# Fitting a nanobody to an acidic patch on an arsenate reductase-related protein

A surface of glutamates, small residues and exposed backbone poses a chemical problem: its polar groups are already well served by water, and a binder must replace that water with equally good partners. The site considered here, on an arsenate reductase-related protein from Alicyclobacillus, brought together a helix, a strand and the C-terminal tail, with an arginine among the acids.

Target sequence: MYSLYHLYGYRRCSTCRNAQAFLERLGADVSFHDIVEHPPDVATLHTWLEAVGGDIRSLVNTRGEVYRRRGLKEVAWPVDTWLEEMHRDGKLIRRPVLVTPSERVIVGFDEAAYRDAVAEEQAP

Starting nanobody: QVKLEESGGGSVQTGGSLRLTCAASGRTSRIRVMGWFRQAPGKEREFVSGIQWRDGRTGYADSVKGRFTISRDNAKNTVDLQMNSLKPEDTAIYYCAAKRGYLDLDRIEKYDYWGQGTQVTVSS

Here is the predicted structure of the unmutated complex.
């Protein structure tokens, strides 16, 4: 189908599995992309950053063990460094990330936002 | 099935202002971005400005930042380009364009629908 939703996440993440199941119950045709096995390239991450308003912290998985172990709360990295580190370690990327057929980007599992996005795609 | 009509072009002196309007009609429910491109004599068509339909996020070519303002009216399916402090270098045919994806406001190849263009001439 040409109306494919892309869900980026981690196979061990229960929130990511719940998000996929939720989208499928809404009738979405979903392709899952594991960001730990195949971290998105810097160009892709940059487009997500722009789509969500340019604040790099909105893409960072601050609740993750990698973030805490590396002490990343204390760093003052420029945006490009953050994107490079996310490409090197997909566990730093906040998940899930939904990219809809019309290229809307939603970071985090938000049922209301997902319903709205699916309704937008189904509009005549 | 989507028709784009530009209006508001004309001639002004350097330092003057013009306001362009683009009206979209037909099957507009899948338009996600509307924007303006321009083509000066002997040059390639270039991005001027774009606006995302859902949240109003805007983009501008460096050459027009601070002088041009794009705005939208979702109820009327129109976008306006307010052009202030006009220079002879702004002389061009201005084209309204629309696309069905939210990303890449400035990528000309991603735009699906185009208007016929309106002439803007800025005299010294």
């Amino acid at each position: 189908m040409y109306s494919l939703y892309h869900l980026y996440g981690y196979r061990r993440c229960s929130t990511c599995r719940n998000a996929q199941a939720f989208l499928e119950r809404l009738g979405a045709d979903v392709s899952f992309h594991d960001i730990v096995e195949h971290p998105p390239d810097v160009a892709t991450l940059h487009t997500w950053l722009e789509a969500v308003g340019g604040d790099i912290r909105s893409l960072v998985n601050t609740r993750g063990e990698v973030y805490r172990r590396r002490g990343l709360k204390e760093v003052a990295w420029p945006v490009d460094t953050w994107l490079e580190e996310m490409h090197r370690d997909g566990k730093l990327i906040r998940r899930p990330v939904l990219v809809t057929p019309s290229e809307r980007v939603i970071v985090g599992f938000d049922e209301a936002a997902y319903r709205d996005a699916v309704a937008e795609e189904q509009a005549p | 099935q989507v028709k784009l009509e530009e209006s508001g072009g004309g001639s002004v002196q350097t330092g003057g202002s013009l306001r362009l309007t683009c009206a979209a009609s037909g099957r507009t429910s899948r338009i996600r971005v509307m924007g303006w491109f321009r083509q000066a004599p002997g040059k390639e068509r270039e991005f001027v400005s774009g606006i995302q339909w859902r949240d109003g996020r805007t983009g501008y070519a460096d050459s027009v930042k601070g002088r041009f303002t794009i705005s939208r009216d979702n109820a009327k399916n129109t976008v306006d380009l307010q052009m202030n402090s006009l220079k002879p270098e702004d002389t061009a045919i201005y084209y309204c364009a629309a696309k069905r994806g939210y990303l890449d406001l400035d990528r000309i190849e991603k735009y699906d629908y185009w208007g016929q263009g309106t002439q803007v001439t800025v005299s010294s």

Numbering runs sequentially along each chain, without an antibody scheme. All structures and binding effects described here were predicted by computation, and none was measured.

Initially, the nanobody's CDR1 (Ser29, Arg30, Arg32) met the target's tail and Ser102. In CDR2, Arg54 lay against target Arg104 and formed a salt bridge with target Asp116, while CDR3 (Tyr102, Leu103) followed the target's strand. Each step applied the binder mutations in its heading to the incumbent, the best design up to that point.

## Step 1: Gly101 to Leu and Asp104 to Met

Computed binding went up with these CDR3 mutations, making the variant the incumbent. Leu101 packed against target Ser102 and Glu103, which glycine had only grazed. Met104 removed a negative charge near target Glu103 and made a backbone hydrogen bond to target Glu50. Better packing and less repulsion plausibly outweighed the loss of binder Lys110's salt bridge to target Glu103.

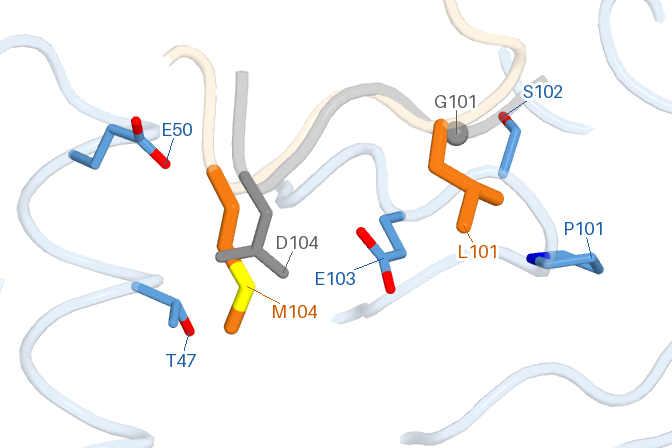
Gly101 to Leu and Asp104 to Met near target Glu50, Ser102 and Glu103, with old side chains gray, new ones orange and target residues blue. The close-ups each come from a single predicted structure, whose polar contacts are dashed; the text follows the consensus of the predictions, so the two can differ.

## Step 2: Arg57 to Val and Tyr102 to Leu

This pair was predicted to diminish binding sharply and was discarded. Arg57, in CDR2, had hydrogen-bonded to the backbone of target Ala51. Tyr102 had lain across target Glu103, Arg104 and Glu120, hydrogen-bonding to the last. Neither replacement had a polar side chain, a possible reason why no reliable complex emerged.

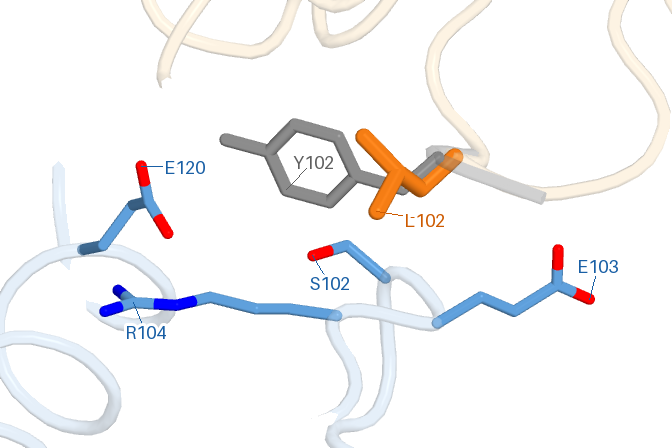
Tyr102 to Leu beside target Ser102, Glu103, Arg104 and Glu120.

## Step 3: Arg32 to Asp, Arg54 to Ile and Leu105 to Gly

A large reduction in affinity was expected, so the incumbent stood. Arg32 had formed a salt bridge with target Glu120, which aspartate would probably repel. Arg54 had touched target Arg104, and the backbone of CDR3's Leu105 had bonded to target Glu50. The variant's placement was too uncertain to show which change mattered.

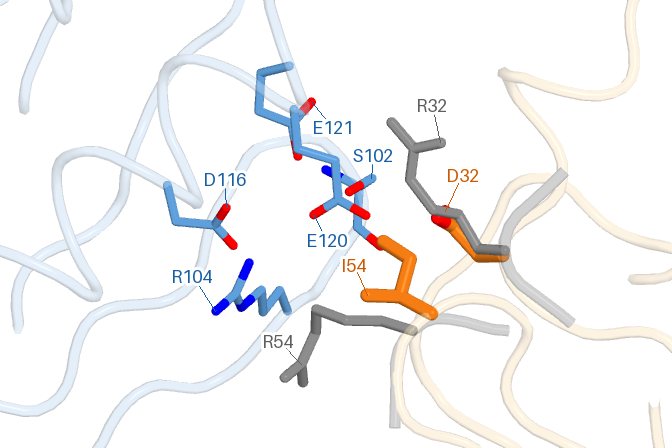
Arg32 to Asp and Arg54 to Ile, overlaid on the earlier pose, near target Ser102, Arg104 and Glu120.

## Step 4: Arg57 to Ser, Leu101 to Val and Leu103 to Phe

Computed binding fell steeply, and the variant was dropped. Leu103 had nestled among target Thr47, Glu103 and Val105, with a backbone hydrogen bond to Glu103; phenylalanine instead met target Ala51, perhaps being too bulky for that niche. Val101 kept leucine's partners, but Ser57 lost steady contact, and binder Arg32 switched its salt bridge from target Glu120 to Glu121.

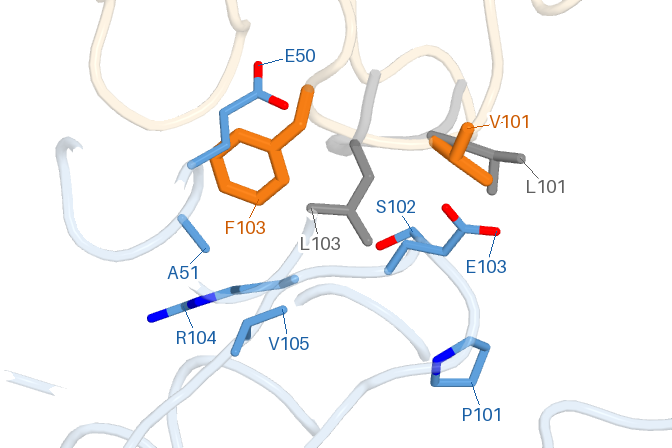
Leu103 to Phe and Leu101 to Val near target Ala51, Ser102, Glu103 and Val105.

## Step 5: Arg54 to Gly and Tyr102 to Gly

The two glycines were predicted to diminish binding greatly and were not kept. They removed side chains that had both rested on target Arg104, along with tyrosine's hydrogen bond to target Glu120. Lost surface and added flexibility could explain the absence of a dependable binding geometry.

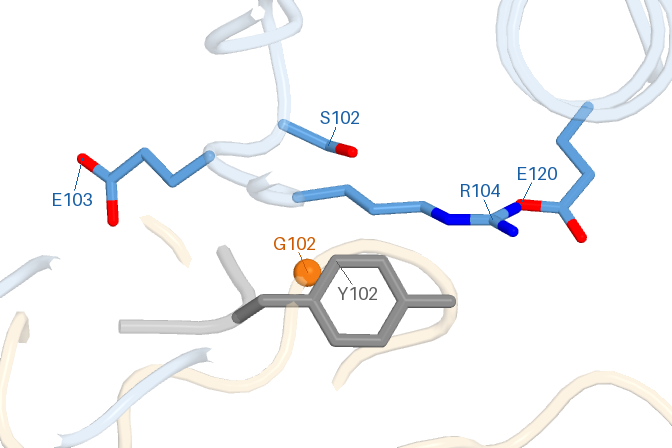
Tyr102 to Gly beside target Glu103, Arg104 and Glu120.

## Step 6: Arg57 to Met, Arg100 to His and Leu101 to Thr

Computed binding was essentially unchanged, and the incumbent remained. Met57 still touched target Gly53 but gave up the bond to target Ala51, whereas Thr101 retained its packing and added a hydrogen bond to target Glu103. These effects may have cancelled. In CDR3, His100 only brushed target Ser102, as arginine had.

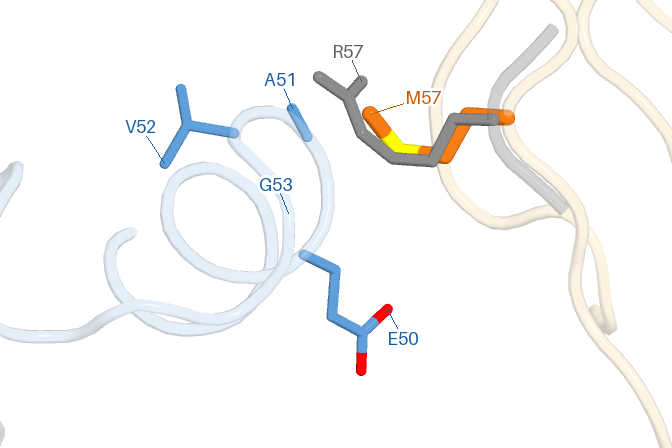
Arg57 to Met beside target Ala51, Val52 and Gly53.

## Step 7: Arg30 to Leu, Arg32 to Lys and Leu103 to Asp

This combination was expected to reduce affinity severely and was rejected; no trustworthy pose was obtained. Leucine could not reproduce Arg30's hydrogen bonds to the backbone of target Glu121 and Ala123. Lysine kept Arg32's charge without its branched hydrogen-bonding group, and Asp103 would put an acid where leucine had touched target Glu103 and Val105.

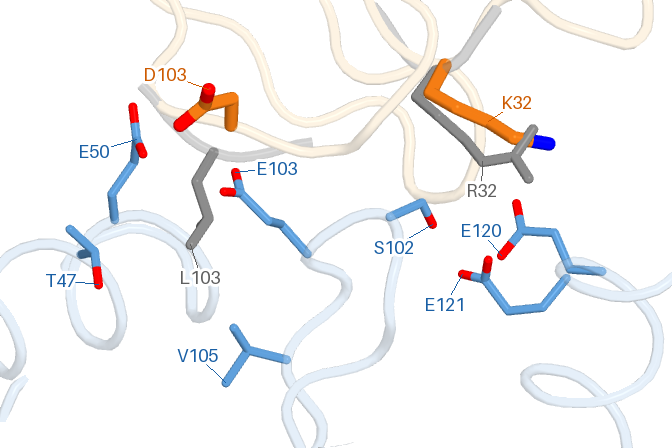
Leu103 to Asp and Arg32 to Lys, overlaid on the earlier pose, near target Glu103, Val105 and Glu120.

## Step 8: Trp53 to Leu and Leu101 to Arg

These mutations were predicted to boost binding, and both were carried forward. Arg101 preserved the packing against target Ser102 and Glu103 and added a salt bridge to the latter. This was the likelier source of the gain, although it was not isolated, since CDR2 position 53 made no stable contact with either side chain.

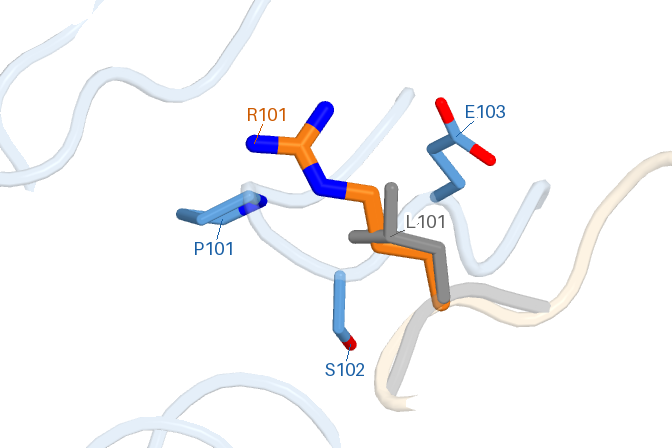
Leu101 to Arg beside target Pro101, Ser102 and Glu103.

## Step 9: Ile31 to Val and Gln52 to Arg

Computed binding went down, leaving the incumbent in place. CDR1 position 31 had no lasting contact before or after. In CDR2, Arg52 reached the backbone of target Ala51, which glutamine had not, while binder Arg32 lost its salt bridge to target Glu120. Because binder Arg57 already bonded to that same backbone, the two arginines may have competed.

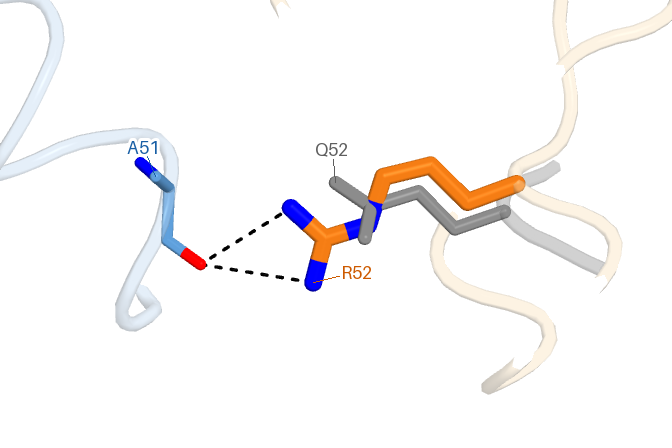
Gln52 to Arg beside target Ala51.

## Step 10: Arg54 to Lys and Arg101 to Tyr

The pair was expected to reduce affinity and was set aside. Lys54 remained near the like charge of target Arg104, but added packing on target Glu120 and a salt bridge to target Asp116. Tyr101 kept arginine's packing without its salt bridge to target Glu103, suggesting that charge was useful there.

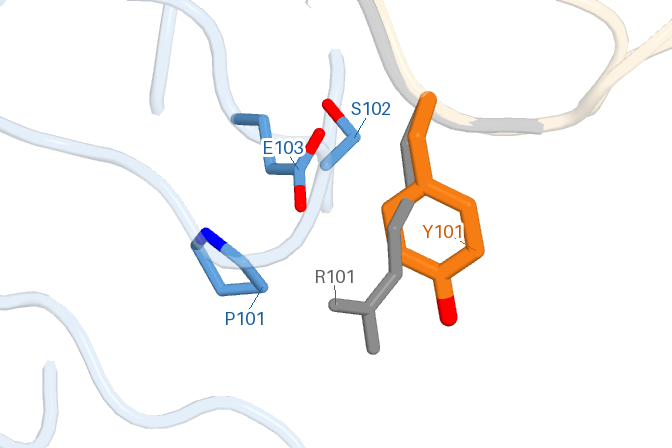
Arg101 to Tyr beside target Ser102 and Glu103.

## Step 11: Arg54 to Thr and Tyr102 to Thr

Predicted binding dropped markedly, so neither threonine was retained, and the complex could not be modelled with confidence. Threonine offered a hydroxyl but probably lacked tyrosine's reach to target Glu120. At position 54, any relief from repulsion by target Arg104 was not enough to compensate.

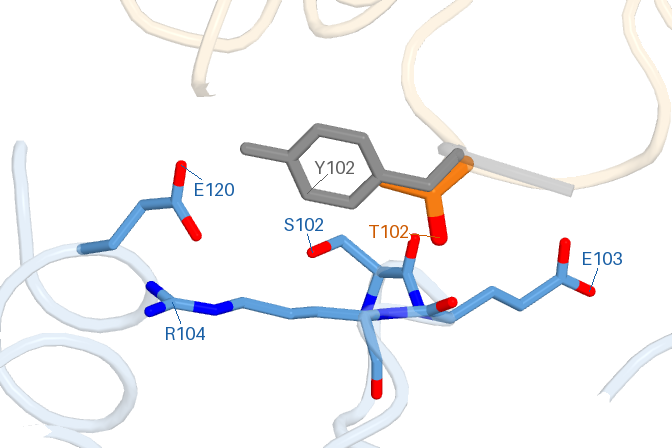
Tyr102 to Thr, overlaid on the earlier pose, near target Glu103, Arg104 and Glu120.

## Step 12: Ser29 to Ala and Arg57 to Ser

Computed binding went down with these smaller side chains, and the incumbent held. Ala29 lost serine's hydrogen bond to the backbone of target Pro124. Ser57 maintained neither the bond to target Ala51 nor the packing on target Gly53, apparently being too short.

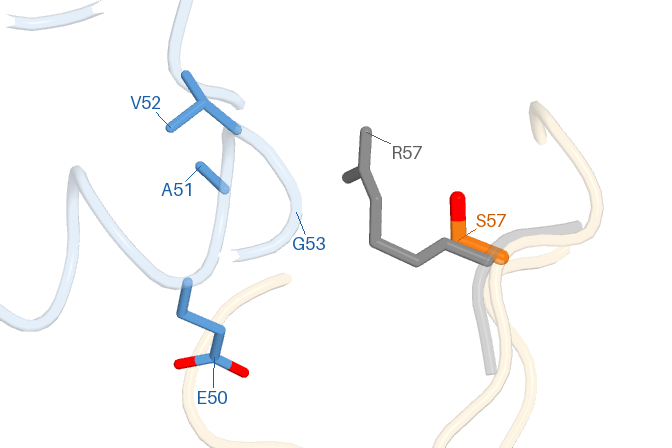
Arg57 to Ser beside target Ala51 and Gly53.

## Step 13: Arg32 to Leu, Arg57 to His and Leu103 to Asn

These mutations were predicted to diminish binding heavily and were abandoned. Leu32 still touched target Glu120 but lost all of arginine's polar interactions. His57 kept only target Gly53, and Asn103 lost target Thr47, Val105 and the backbone bond to Glu103. New contacts from binder Arg30 and Arg101 evidently did not offset this.

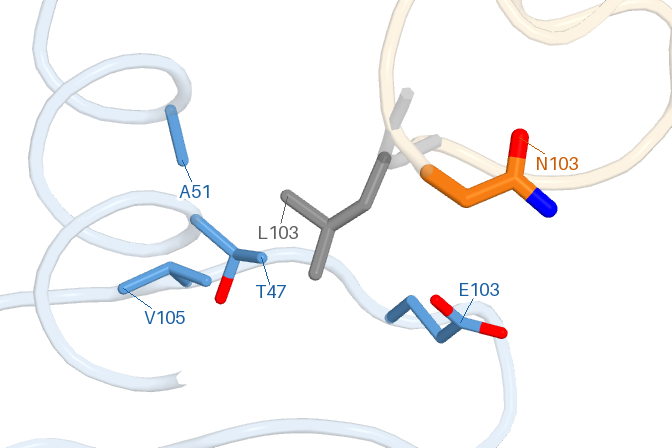
Leu103 to Asn among target Thr47, Glu103 and Val105.

## Step 14: Arg30 to Phe and Arg100 to Asn

Expected affinity declined, and the incumbent stayed. Phe30 merely skimmed the target's tail, where arginine had hydrogen-bonded to the backbone of Glu121 and Ala123. That seemed the likelier cost, as position 100 remained peripheral. Binder Arg101 gained a bond to the backbone of target Pro101.

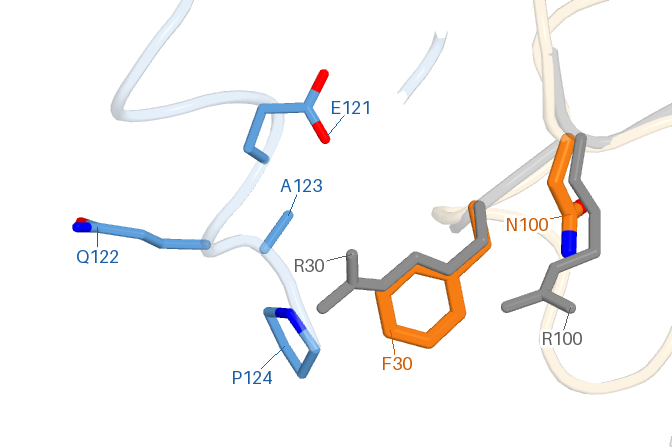
Arg30 to Phe and Arg100 to Asn near target Glu121, Ala123 and Pro124.

## Step 15: Arg32 to Asn, Arg54 to Phe and Met104 to Tyr

Computed binding fell a long way, and the variant, which lacked a credible pose, was not adopted. Asparagine was neutral and probably too short for Arg32's network with target Ser102 and Glu120. Aromatic rings also replaced Arg54, beside target Arg104, and Met104, lightly touching target Thr47 and Glu50; their separate effects were unresolved.

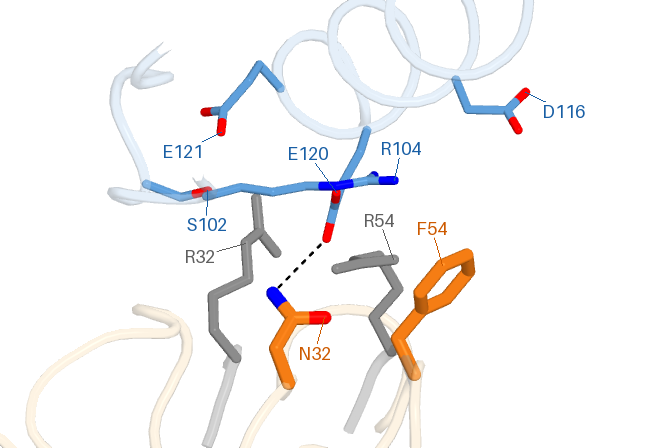
Arg32 to Asn and Arg54 to Phe near target Ser102, Arg104 and Glu120.

## Step 16: Ile31 to Val, Gln52 to Arg and Arg57 to Tyr

This set was expected to enhance affinity and became the incumbent. It differed from step 9 only by Tyr57, which therefore accounted for the reversal in this background. Tyrosine kept the packing on target Gly53 but released target Ala51. Arg52 now packed on that alanine and hydrogen-bonded to its backbone and that of target Glu50, consistent with relieved competition between the arginines.

Val31 still made no stable contact, and binder Met104 settled against target Thr47. Binder Arg32 again lost its salt bridge, so that loss alone could not explain step 9.

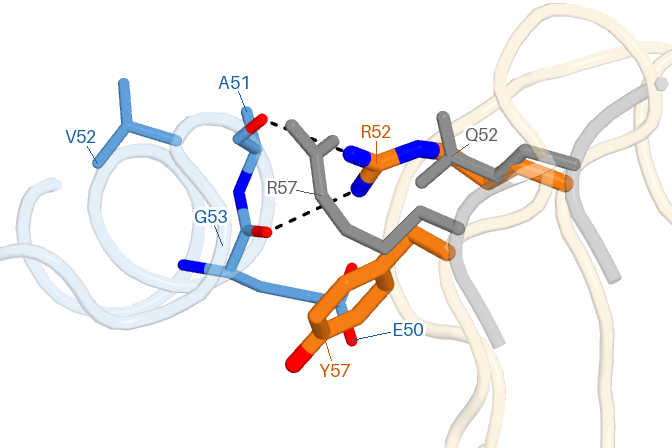
Arg57 to Tyr and Gln52 to Arg beside target Glu50, Ala51 and Gly53.

## Step 17: Arg32 to Tyr and Leu103 to Ile

The changes were predicted to diminish binding and were not kept. Tyr32 packed on target Ser102 and Glu120 without arginine's hydrogen bonds. Ile103 lost target Val105 and the backbone bond to target Glu103, perhaps through its different branching. New salt bridges from binder Arg30 and Arg54 did not make up the difference.

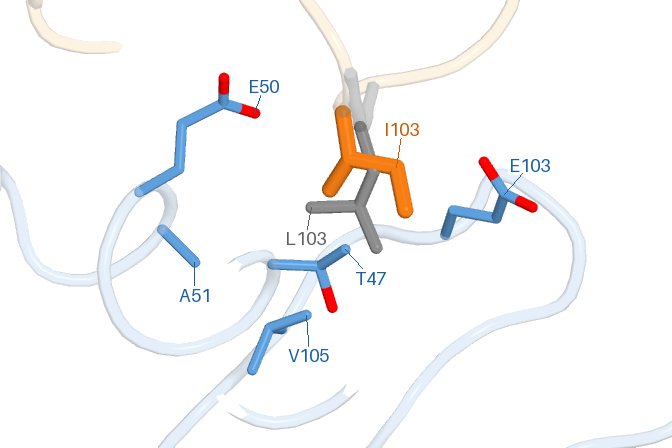
Leu103 to Ile among target Thr47, Glu103 and Val105.

## The resulting design

The step 16 design was the best overall, with a confidently modelled interface and far stronger predicted binding than the start. It carried Val31, Arg52, Leu53, Tyr57, Arg101 and Met104.

Final sequence: QVKLEESGGGSVQTGGSLRLTCAASGRTSRVRVMGWFRQAPGKEREFVSGIRLRDGYTGYADSVKGRFTISRDNAKNTVDLQMNSLKPEDTAIYYCAAKRRYLMLDRIEKYDYWGQGTQVTVSS

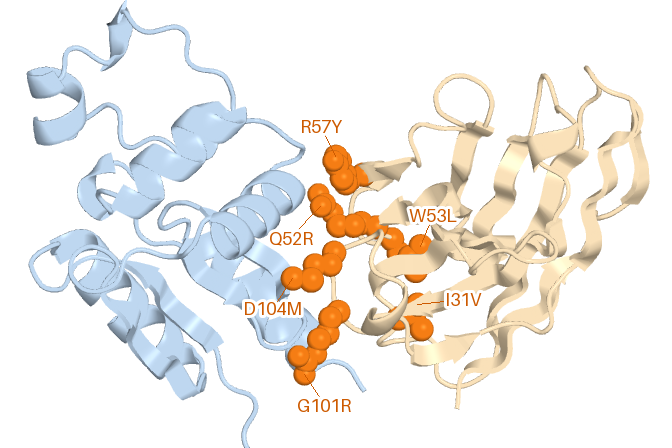
The final complex, with the target pale blue, the binder pale orange and side chains that differ from the start as orange spheres.

## What the target asks of a binder

Although mutations were always combined, the predictions favored a consistent pattern. Along the target's strand, they favored binder Tyr102 reaching target Glu120, and Leu103 fitting between target Thr47 and Val105. Arginine suited binder position 101, although its salt bridge to target Glu103 was not evident in the final model, and methionine was preferred to an acid at 104.

At the target's tail, the predictions favored hydrogen-bond donors: binder Ser29, Arg30 and Arg32. At the helix end, they favored binder Arg52 bonding to the backbone, with Tyr57 resting on target Gly53. Binder Arg54 persisted despite its like-charged neighbor.

They weighed against placing acids near the target's glutamates, keeping arginines at both binder positions 52 and 57, and replacing Arg32, Tyr102 or Leu103, even with chemically similar residues.